The surface this binder covers lies on an alpha/beta hydrolase from Actinomycetes. It runs across exposed beta strands onto neighbouring helices and loops, mixing hydrophobic patches with threonines and charged side chains.

Here is the target: MTAAKSRGRQQVADGTTTSGTTTGVAQVNGVRLHYTRAGSGPLVVLLHGWPQTSRCWWPVLGELARDYTVVAPDLRGYGLSDKPTTGYDKRTMAADMAGLVESLGCERASVVGHDRGARVAHRWALDRPEQVERIAVLDIVPTREVMRRVDATIASGYWHWFFHFQPDLPERLAGQDVRGYLEYFFERWTYNRHALTDEAVDAYVTAFSRPGALRAGFDDYRATETDIALDDADFAEGRLLTVPVLALWGAAGLPAQLPTLDIWRDHSARPEQVTGAEIPECGHFIAEEAPGALLAHLRDFLPGAA

We begin with this 64-residue minibinder: MSELDLSAIEEWTREDLLEFLRDVLEAGADDPDYSDDGPYTDEQLREMADEISEDRSLWEELAR

Modelled complex:
Amino acid sequence: MTAAKSRGRQQVADGTTTSGTTTGVAQVNGVRLHYTRAGSGPLVVLLHGWPQTSRCWWPVLGELARDYTVVAPDLRGYGLSDKPTTGYDKRTMAADMAGLVESLGCERASVVGHDRGARVAHRWALDRPEQVERIAVLDIVPTREVMRRVDATIASGYWHWFFHFQPDLPERLAGQDVRGYLEYFFERWTYNRHALTDEAVDAYVTAFSRPGALRAGFDDYRATETDIALDDADFAEGRLLTVPVLALWGAAGLPAQLPTLDIWRDHSARPEQVTGAEIPECGHFIAEEAPGALLAHLRDFLPGAA
Amino acid sequence: MSELDLSAIEEWTREDLLEFLRDVLEAGADDPDYSDDGPYTDEQLREMADEISEDRSLWEELAR
């Protein structure tokens, strides 16, 4: 069995591809994080959530890479990144991102986070505002606000969060039919049904079918007690966001039923730097369902936009 | 150390797949995930290798 030189090309591509696109691994904070990098210019980090991988950014990557160095990691526990048995609190996951930025030789990044990745972006900006130029948070409100506002609406829309808290049972049940479990959420959380292509869904199901992947994704949710304790302490002490914030949510997403912009403004020391919008005819998966609208908002928000 | 042909991933042996993944993911030969006794099936290792190859090609295309 012989290999073509394409394997060497894949590894050398970190600095020699025809387009500047590379894949790489960052060994940081005790984990290996797989990431894709494209483009040149100011650093933009794209953070996926549950139940996806960095693949969710494919619809917007090319346009962003025209003006930015775009880096899309798989978070710990997800995709091709390590799946340790601990460290799913957002402070630890934010430290992973801090290490990633440092490993790239960069001082600062703008961050676009979706779902669980937006919770990482939020914690990262609170812990290390000197590393974070600004954050865009897609289709969430702060974790503490979800938990303080639990009522019939939250319980119905976010029932999976409380199910995922449970030890062992989610793995045992979802593990019998990973595709069926994930497709349930893709179907119910999407307004634009065709936006998640068969290829994307197949990729997410494949990733979550790997050993340890379901558990890691559920451990992300099980870290909620730690996450809200940290968030509540910061809020009570007036340690709020100091960087610009863009909050976007789909009209069919759960944040559309909350005063989402006001909530994010309450979590900022500079509420005048918090902007946001509802995206019409869009569900939870904003980058896939409304890439054009997302790009338009990001162009107005990210550094160096003319 | 092997020079593997990414266009022939479906023909790779388990050892080829592990060697490729260890190299790309910067794992040692005794890595609990990327060793012969690790948790992945040959099909899963092949899917991971395909994913890395396809991600490169597709991201290169999208970056145009």

Every structure and binding effect here is a computed estimate, plausible perhaps, but unmeasured. Each round makes substitutions in the template, the best binder so far.

## Round 1: Asp23 and Glu47

We change aspartate 23 to proline and glutamate 47 to lysine. Asp23, in the binder's first helix, has no stable partner; Glu47, in its second, rests against target Thr206. The predicted effect is strongly negative, and the template stays.

No reliable bound arrangement emerges. Proline may break the helix, or lysine may suit this arginine-bearing surface poorly.

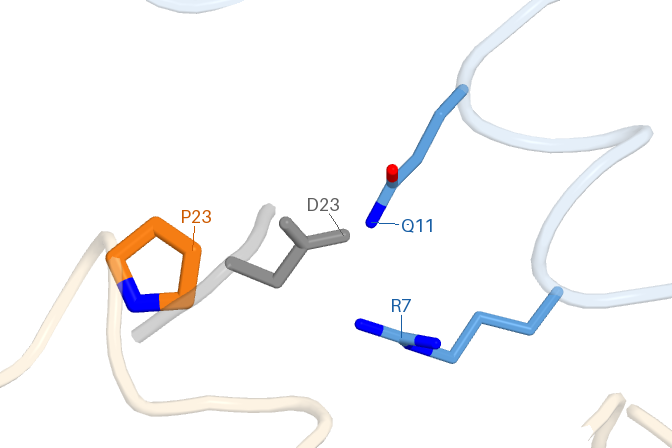
Aspartate 23 (gray) to proline (orange), overlaid on the template's pose, with target Arg7 and Gln11 (blue). These views use one predicted model apiece and draw its polar contacts as dashes; the discussion ignores those that don't recur across predictions.

## Round 2: Glu60

Glutamate 60 to lysine reverses a second-helix charge that pairs with target Arg9. This is predicted to be tolerated, with no real gain, so we keep glutamate.

Lysine finds no lasting partner, while binder Arg56 gains a hydrogen bond to target Thr23. The salt bridge seems dispensable.

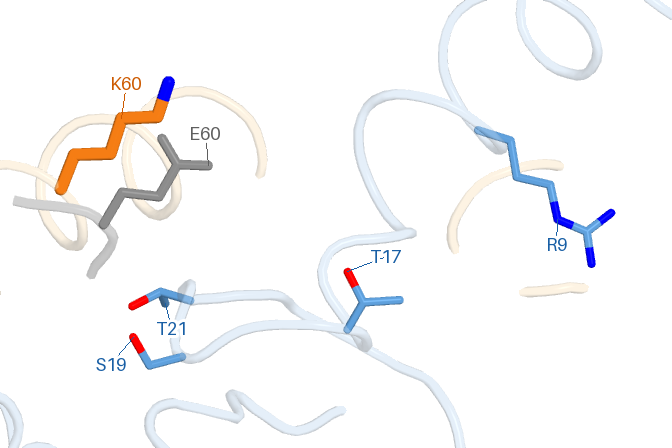
Glutamate 60 to lysine, with target Arg9, Ser19 and Thr21.

## Round 3: Leu4 and Trp59

Next come leucine 4 to phenylalanine and tryptophan 59 to phenylalanine. Leu4 sits in a loop without steady target contact; Trp59, on the second helix, lies against target Thr36, Ala38 and Leu61. The variant is a better predicted binder and becomes the template.

The binder shifts: Phe4 grazes target Gln10, and Phe59 meets target Ser19, Gly20 and Thr21. Binder Asp55 and Arg56 also pick up target Thr36 and Thr23, respectively. The smaller ring at 59 may let the helix settle better, though either substitution could be responsible.

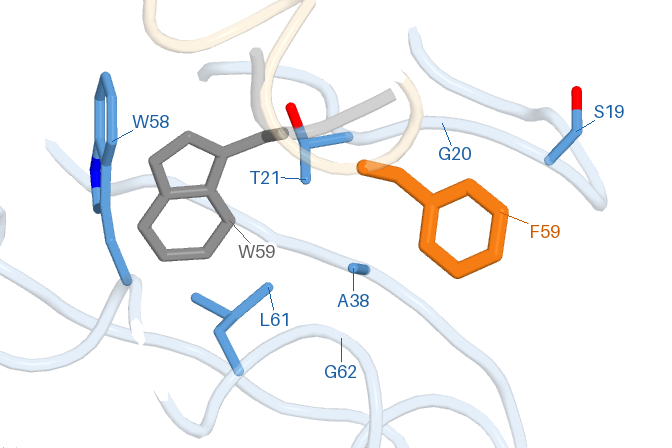
Tryptophan 59 to phenylalanine, with target Ser19, Thr21, Ala38 and Leu61.

## Round 4: Asp16 and Leu25

In the first helix we change aspartate 16 to glutamate and leucine 25 to proline. Asp16 touches target Ala4 and pairs with target Arg7; Leu25 covers target Val25 and His34. Together they are predicted to be severely damaging, and we drop both.

The binder can no longer be placed with confidence. Proline is the likelier cause, since it removes both a hydrophobic branch and a backbone hydrogen-bond donor.

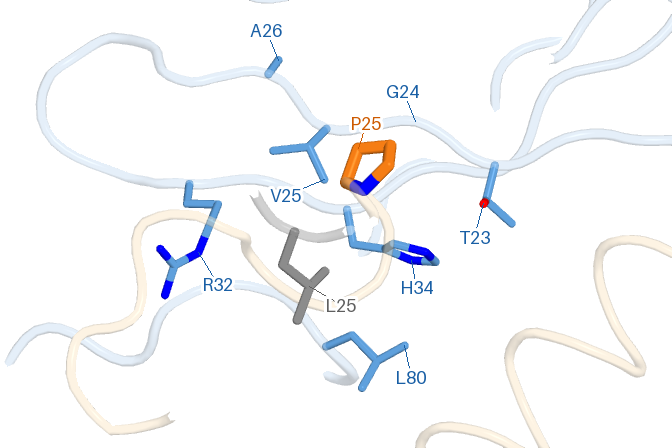
Leucine 25 to proline, overlaid on the template's pose, with target Val25, His34 and Leu80.

## Round 5: Leu58 and Leu62

Late in the second helix, we try leucine 58 to phenylalanine and leucine 62 to isoleucine. Leu58 contacts target Trp58 and Leu61, while Leu62 skims target Trp58 and Gly62. The predicted effect is positive, and both carry forward.

Phe58 leans on target Trp58, Ile62 settles onto target Gly62, and binder Glu19 gains a salt bridge to target Lys5. Aromatic packing could help, as could a closer fit over the glycine.

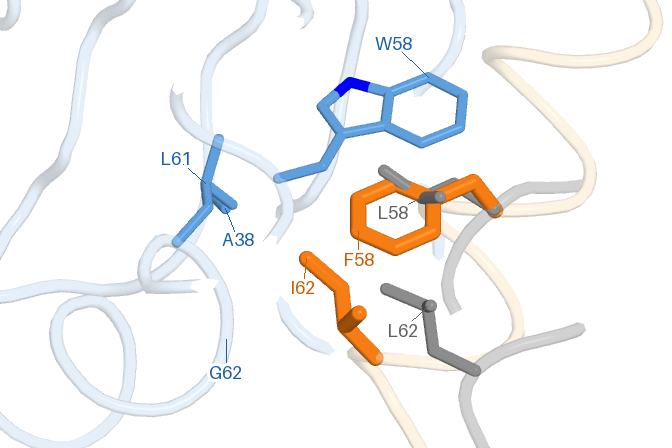
Leucine 58 to phenylalanine and leucine 62 to isoleucine, the old binder overlaid on the new pose, with target Trp58 and Gly62.

## Round 6: Gln44 and Asp55

On the same helix we change glutamine 44 to tyrosine and aspartate 55 to glutamate. Gln44 brushes target Ser209, Arg210 and Pro211; Asp55 just reaches target Thr23, His34 and Trp58. This poorer predicted binder is set aside.

Tyr44 hydrogen-bonds to the backbone of target Ser209, and Glu55 packs more closely and hydrogen-bonds to target His34. However, binder Leu25 loses that histidine, so new contacts may come at the expense of existing ones.

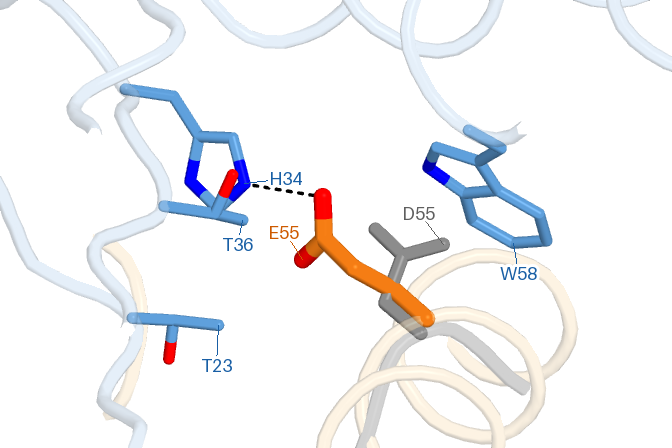
Aspartate 55 to glutamate, with target Thr23, His34, Thr36 and Trp58.

## Round 7: Arg56 and Ile62

Now take arginine 56 to valine and isoleucine 62 to threonine. Arg56 lightly touches target Gly15 and Thr23, and Ile62 covers target Gly62. The pair is predicted to be damaging and is discarded.

Val56 holds no contact and Thr62 only grazes the glycine, although binder Phe4 gains target Val12. Looser packing may be the cost, or valine's weaker preference for helices.

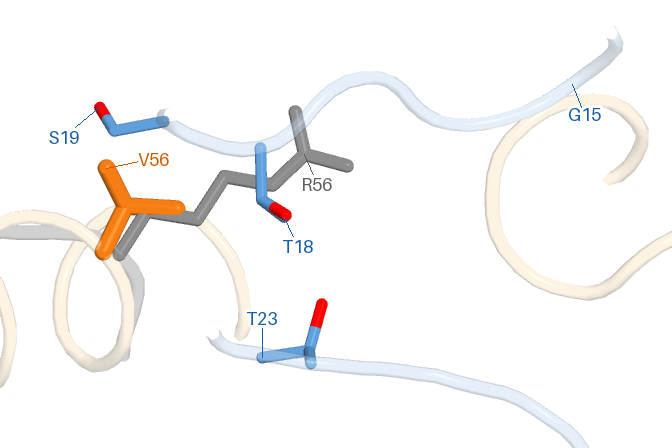
Arginine 56 to valine, with target Gly15 and Thr23.

## Round 8: Pro39

Proline 39 to alanine alters the loop between the helices, where the proline sits against target Pro211. The predicted effect is negative, so proline stays.

Alanine loses that contact, despite gains elsewhere on target Thr2 and Trp58. The proline ring probably helps through packing or by stiffening the loop.

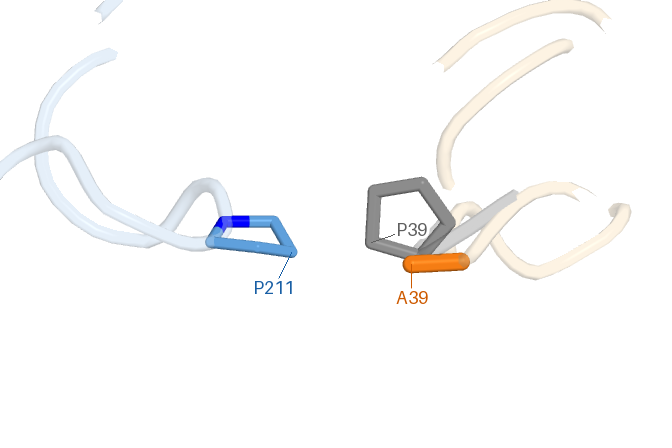
Proline 39 to alanine, with target Pro211.

## Round 9: Asp5 and Phe58

We change aspartate 5 to glutamate and phenylalanine 58 to leucine. Asp5, in the opening loop, skims target Ala4; Phe58 lies on target Trp58. The result is a poorer predicted binder, leaving the template unchanged.

Glu5 has no steady partner. Leu58 still meets the tryptophan, but the binder moves, losing its Glu19 salt bridge and Ile62 packing. This suggests a role for the aromatic ring without isolating it.

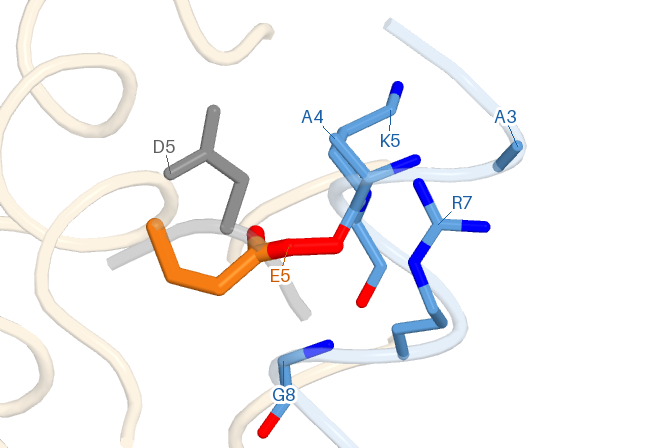
Aspartate 5 to glutamate, with target Ala4, Lys5 and Arg7.

## Round 10: Phe59 and Glu60

Here the substitutions are phenylalanine 59 to glutamate and glutamate 60 to aspartate. Phe59 now rests on target Thr21, Thr36 and Leu61, while Glu60 has no stable contact. The combination is predicted to be damaging, and we keep neither.

In a shifted pose, Glu59 meets target Ser19 instead, and Asp60 remains unpaired. A carboxylate is probably a poor match for the leucine and threonine methyl groups beneath the old ring.

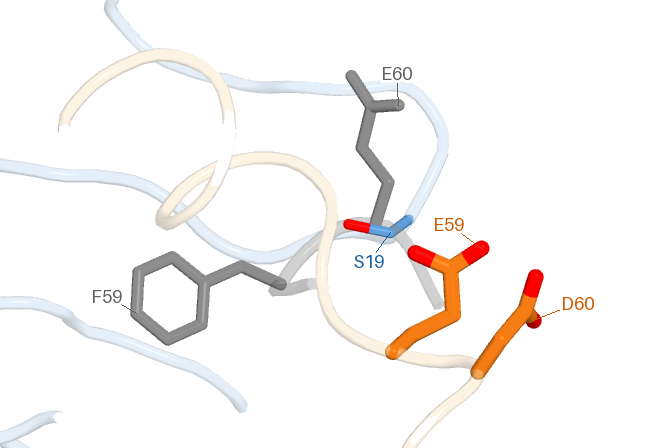
Phenylalanine 59 to glutamate and glutamate 60 to aspartate, the old binder overlaid on the new pose, with target Ser19.

## Round 11: Leu25 and Asp50

We try leucine 25 to tyrosine with aspartate 50 to leucine. Leu25 contacts target Val25 and His34; Asp50, in the second helix, has no lasting partner. These are predicted to be advantageous, and both enter the template.

Tyr25 spans target Val25, Arg32 and Leu80 and hydrogen-bonds to that leucine's backbone. Binder Asp33 gains a salt bridge to target Arg32, although binder Glu26 and Tyr34 lose contacts. Tyrosine's combination of ring and hydroxyl is the likely benefit, but Leu50, still unengaged, could stabilize its helix.

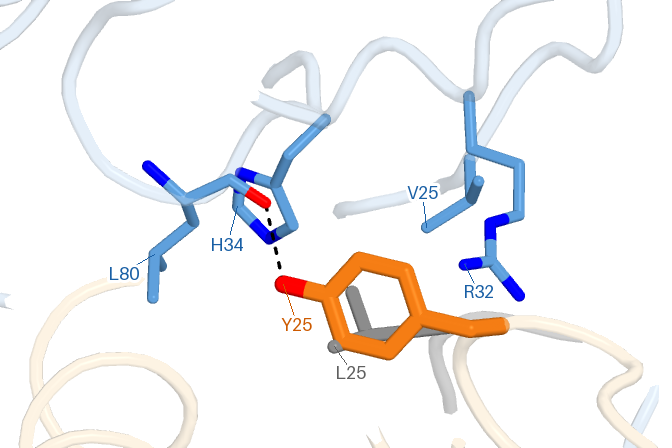
Leucine 25 to tyrosine, with target Val25, Arg32, His34 and Leu80.

## Round 12: Gln44

Glutamine 44 to asparagine shortens a side chain now lying against target Pro211. We get a better predicted binder and adopt it.

Asn44 keeps the contact. Binder Tyr34 regains target Arg32, while binder Pro39 leaves target Pro211. These exchanges do not clearly explain the gain.

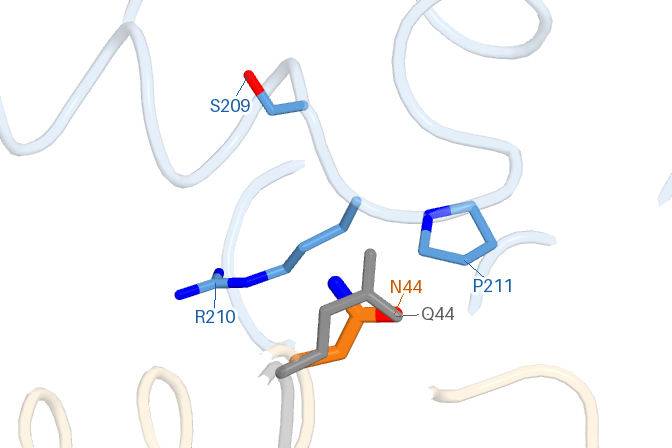
Glutamine 44 to asparagine, with target Ser209, Arg210 and Pro211.

## Round 13: Phe59 and Ala63

Consider phenylalanine 59 to lysine with alanine 63 to glutamate. Phe59 covers target Thr36 and Leu61; Ala63, near the helix end, brushes target Ser19 and Thr21. The predicted effect is sharply negative, and the template stands.

No dependable pose remains to inspect. Placing a charge on a hydrophobic patch is a plausible cause, though Glu63 may contribute.

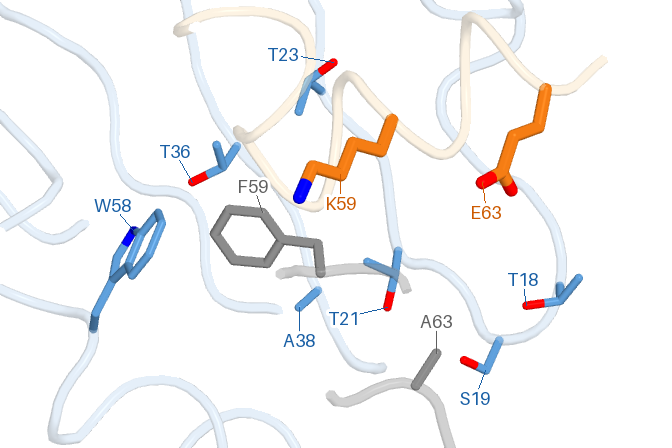
Phenylalanine 59 to lysine and alanine 63 to glutamate, overlaid on the template's pose, with target Ser19, Thr21 and Thr36.

## Round 14: Glu3 and Tyr25

We change glutamate 3 to phenylalanine and tyrosine 25 to glutamate. Glu3, in the opening loop, grazes target Arg7. Tyr25 covers target Val25, Arg32 and Leu80, with hydrogen bonds to target Gln27 and Leu80. This is a far poorer predicted binder, and we drop it.

The binder shifts, and Phe3 reaches target Arg9 and Gln11. Glu25 forms a salt bridge with target Arg32, but binder Asp33 and Tyr34 lose that arginine. Charge pairing apparently cannot replace the ring's packing and hydrogen bonding, although Phe3 may share the blame.

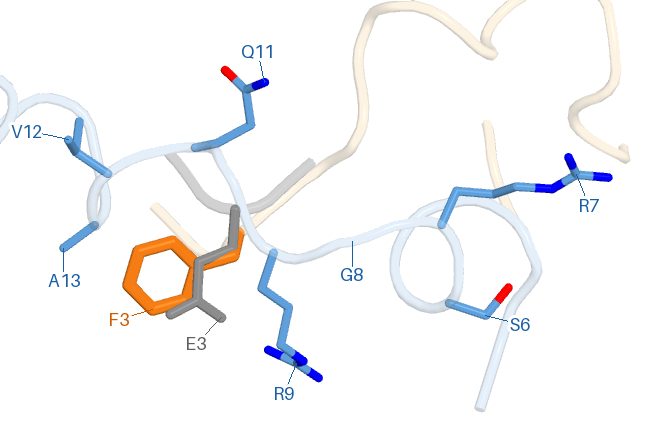
Glutamate 3 to phenylalanine, with target Arg7, Arg9 and Gln11.

## Round 15: Met1 and Phe59

The substitutions are methionine 1 to histidine and phenylalanine 59 to histidine. The terminal Met1 has no steady contact, and Phe59 sits on target Thr36 and Leu61. They are predicted to be highly damaging, and neither is kept.

The binder's placement becomes uncertain. Histidine is aromatic but polar, so position 59 probably needs hydrophobicity beyond ring shape alone.

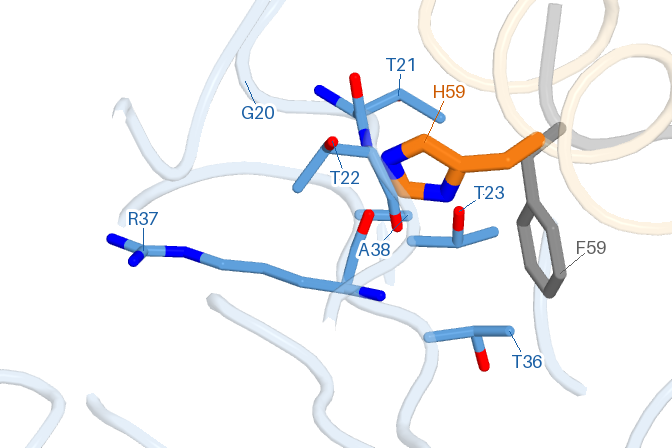
Phenylalanine 59 to histidine, overlaid on the template's pose, with target Thr21, Thr36 and Ala38.

## What this target wants

The best design comes from round 12 and is a far better predicted binder than the start, with a confidently modelled interface. It carries Phe4, Tyr25, Asn44, Leu50, Phe58, Phe59 and Ile62.

Its sequence is: MSEFDLSAIEEWTREDLLEFLRDVYEAGADDPDYSDDGPYTDENLREMALEISEDRSFFEEIAR

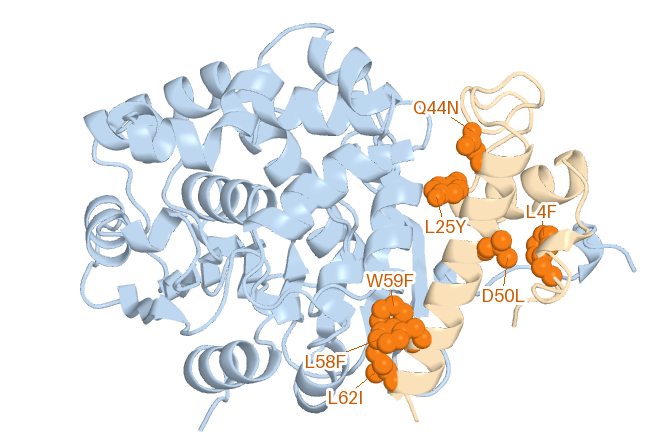
The final complex, with the target pale blue, the binder pale orange and side chains that differ from the start as orange spheres.

The predictions favor a hydrophobic end to the second helix: Phe58 on target Trp58, Phe59 on target Thr36 and Leu61, and Ile62 over target Gly62. They also favor Tyr25, which packs across target Val25, Arg32 and Leu80 while offering a hydrogen bond. All these preferences are inferred from paired substitutions; single ones support Pro39 and Asn44 near target Pro211.

Around them, binder Met48 covers target Leu80 and Arg210, and binder acids meet target arginines: Asp31 and Asp33 with Arg32, Glu51 with Arg210, and Glu54 with Arg55. These contacts remain untested by substitution.

The predictions disfavor proline in the first helix, charged or polar side chains at binder position 59, and giving up the ring at binder position 25 for a salt bridge.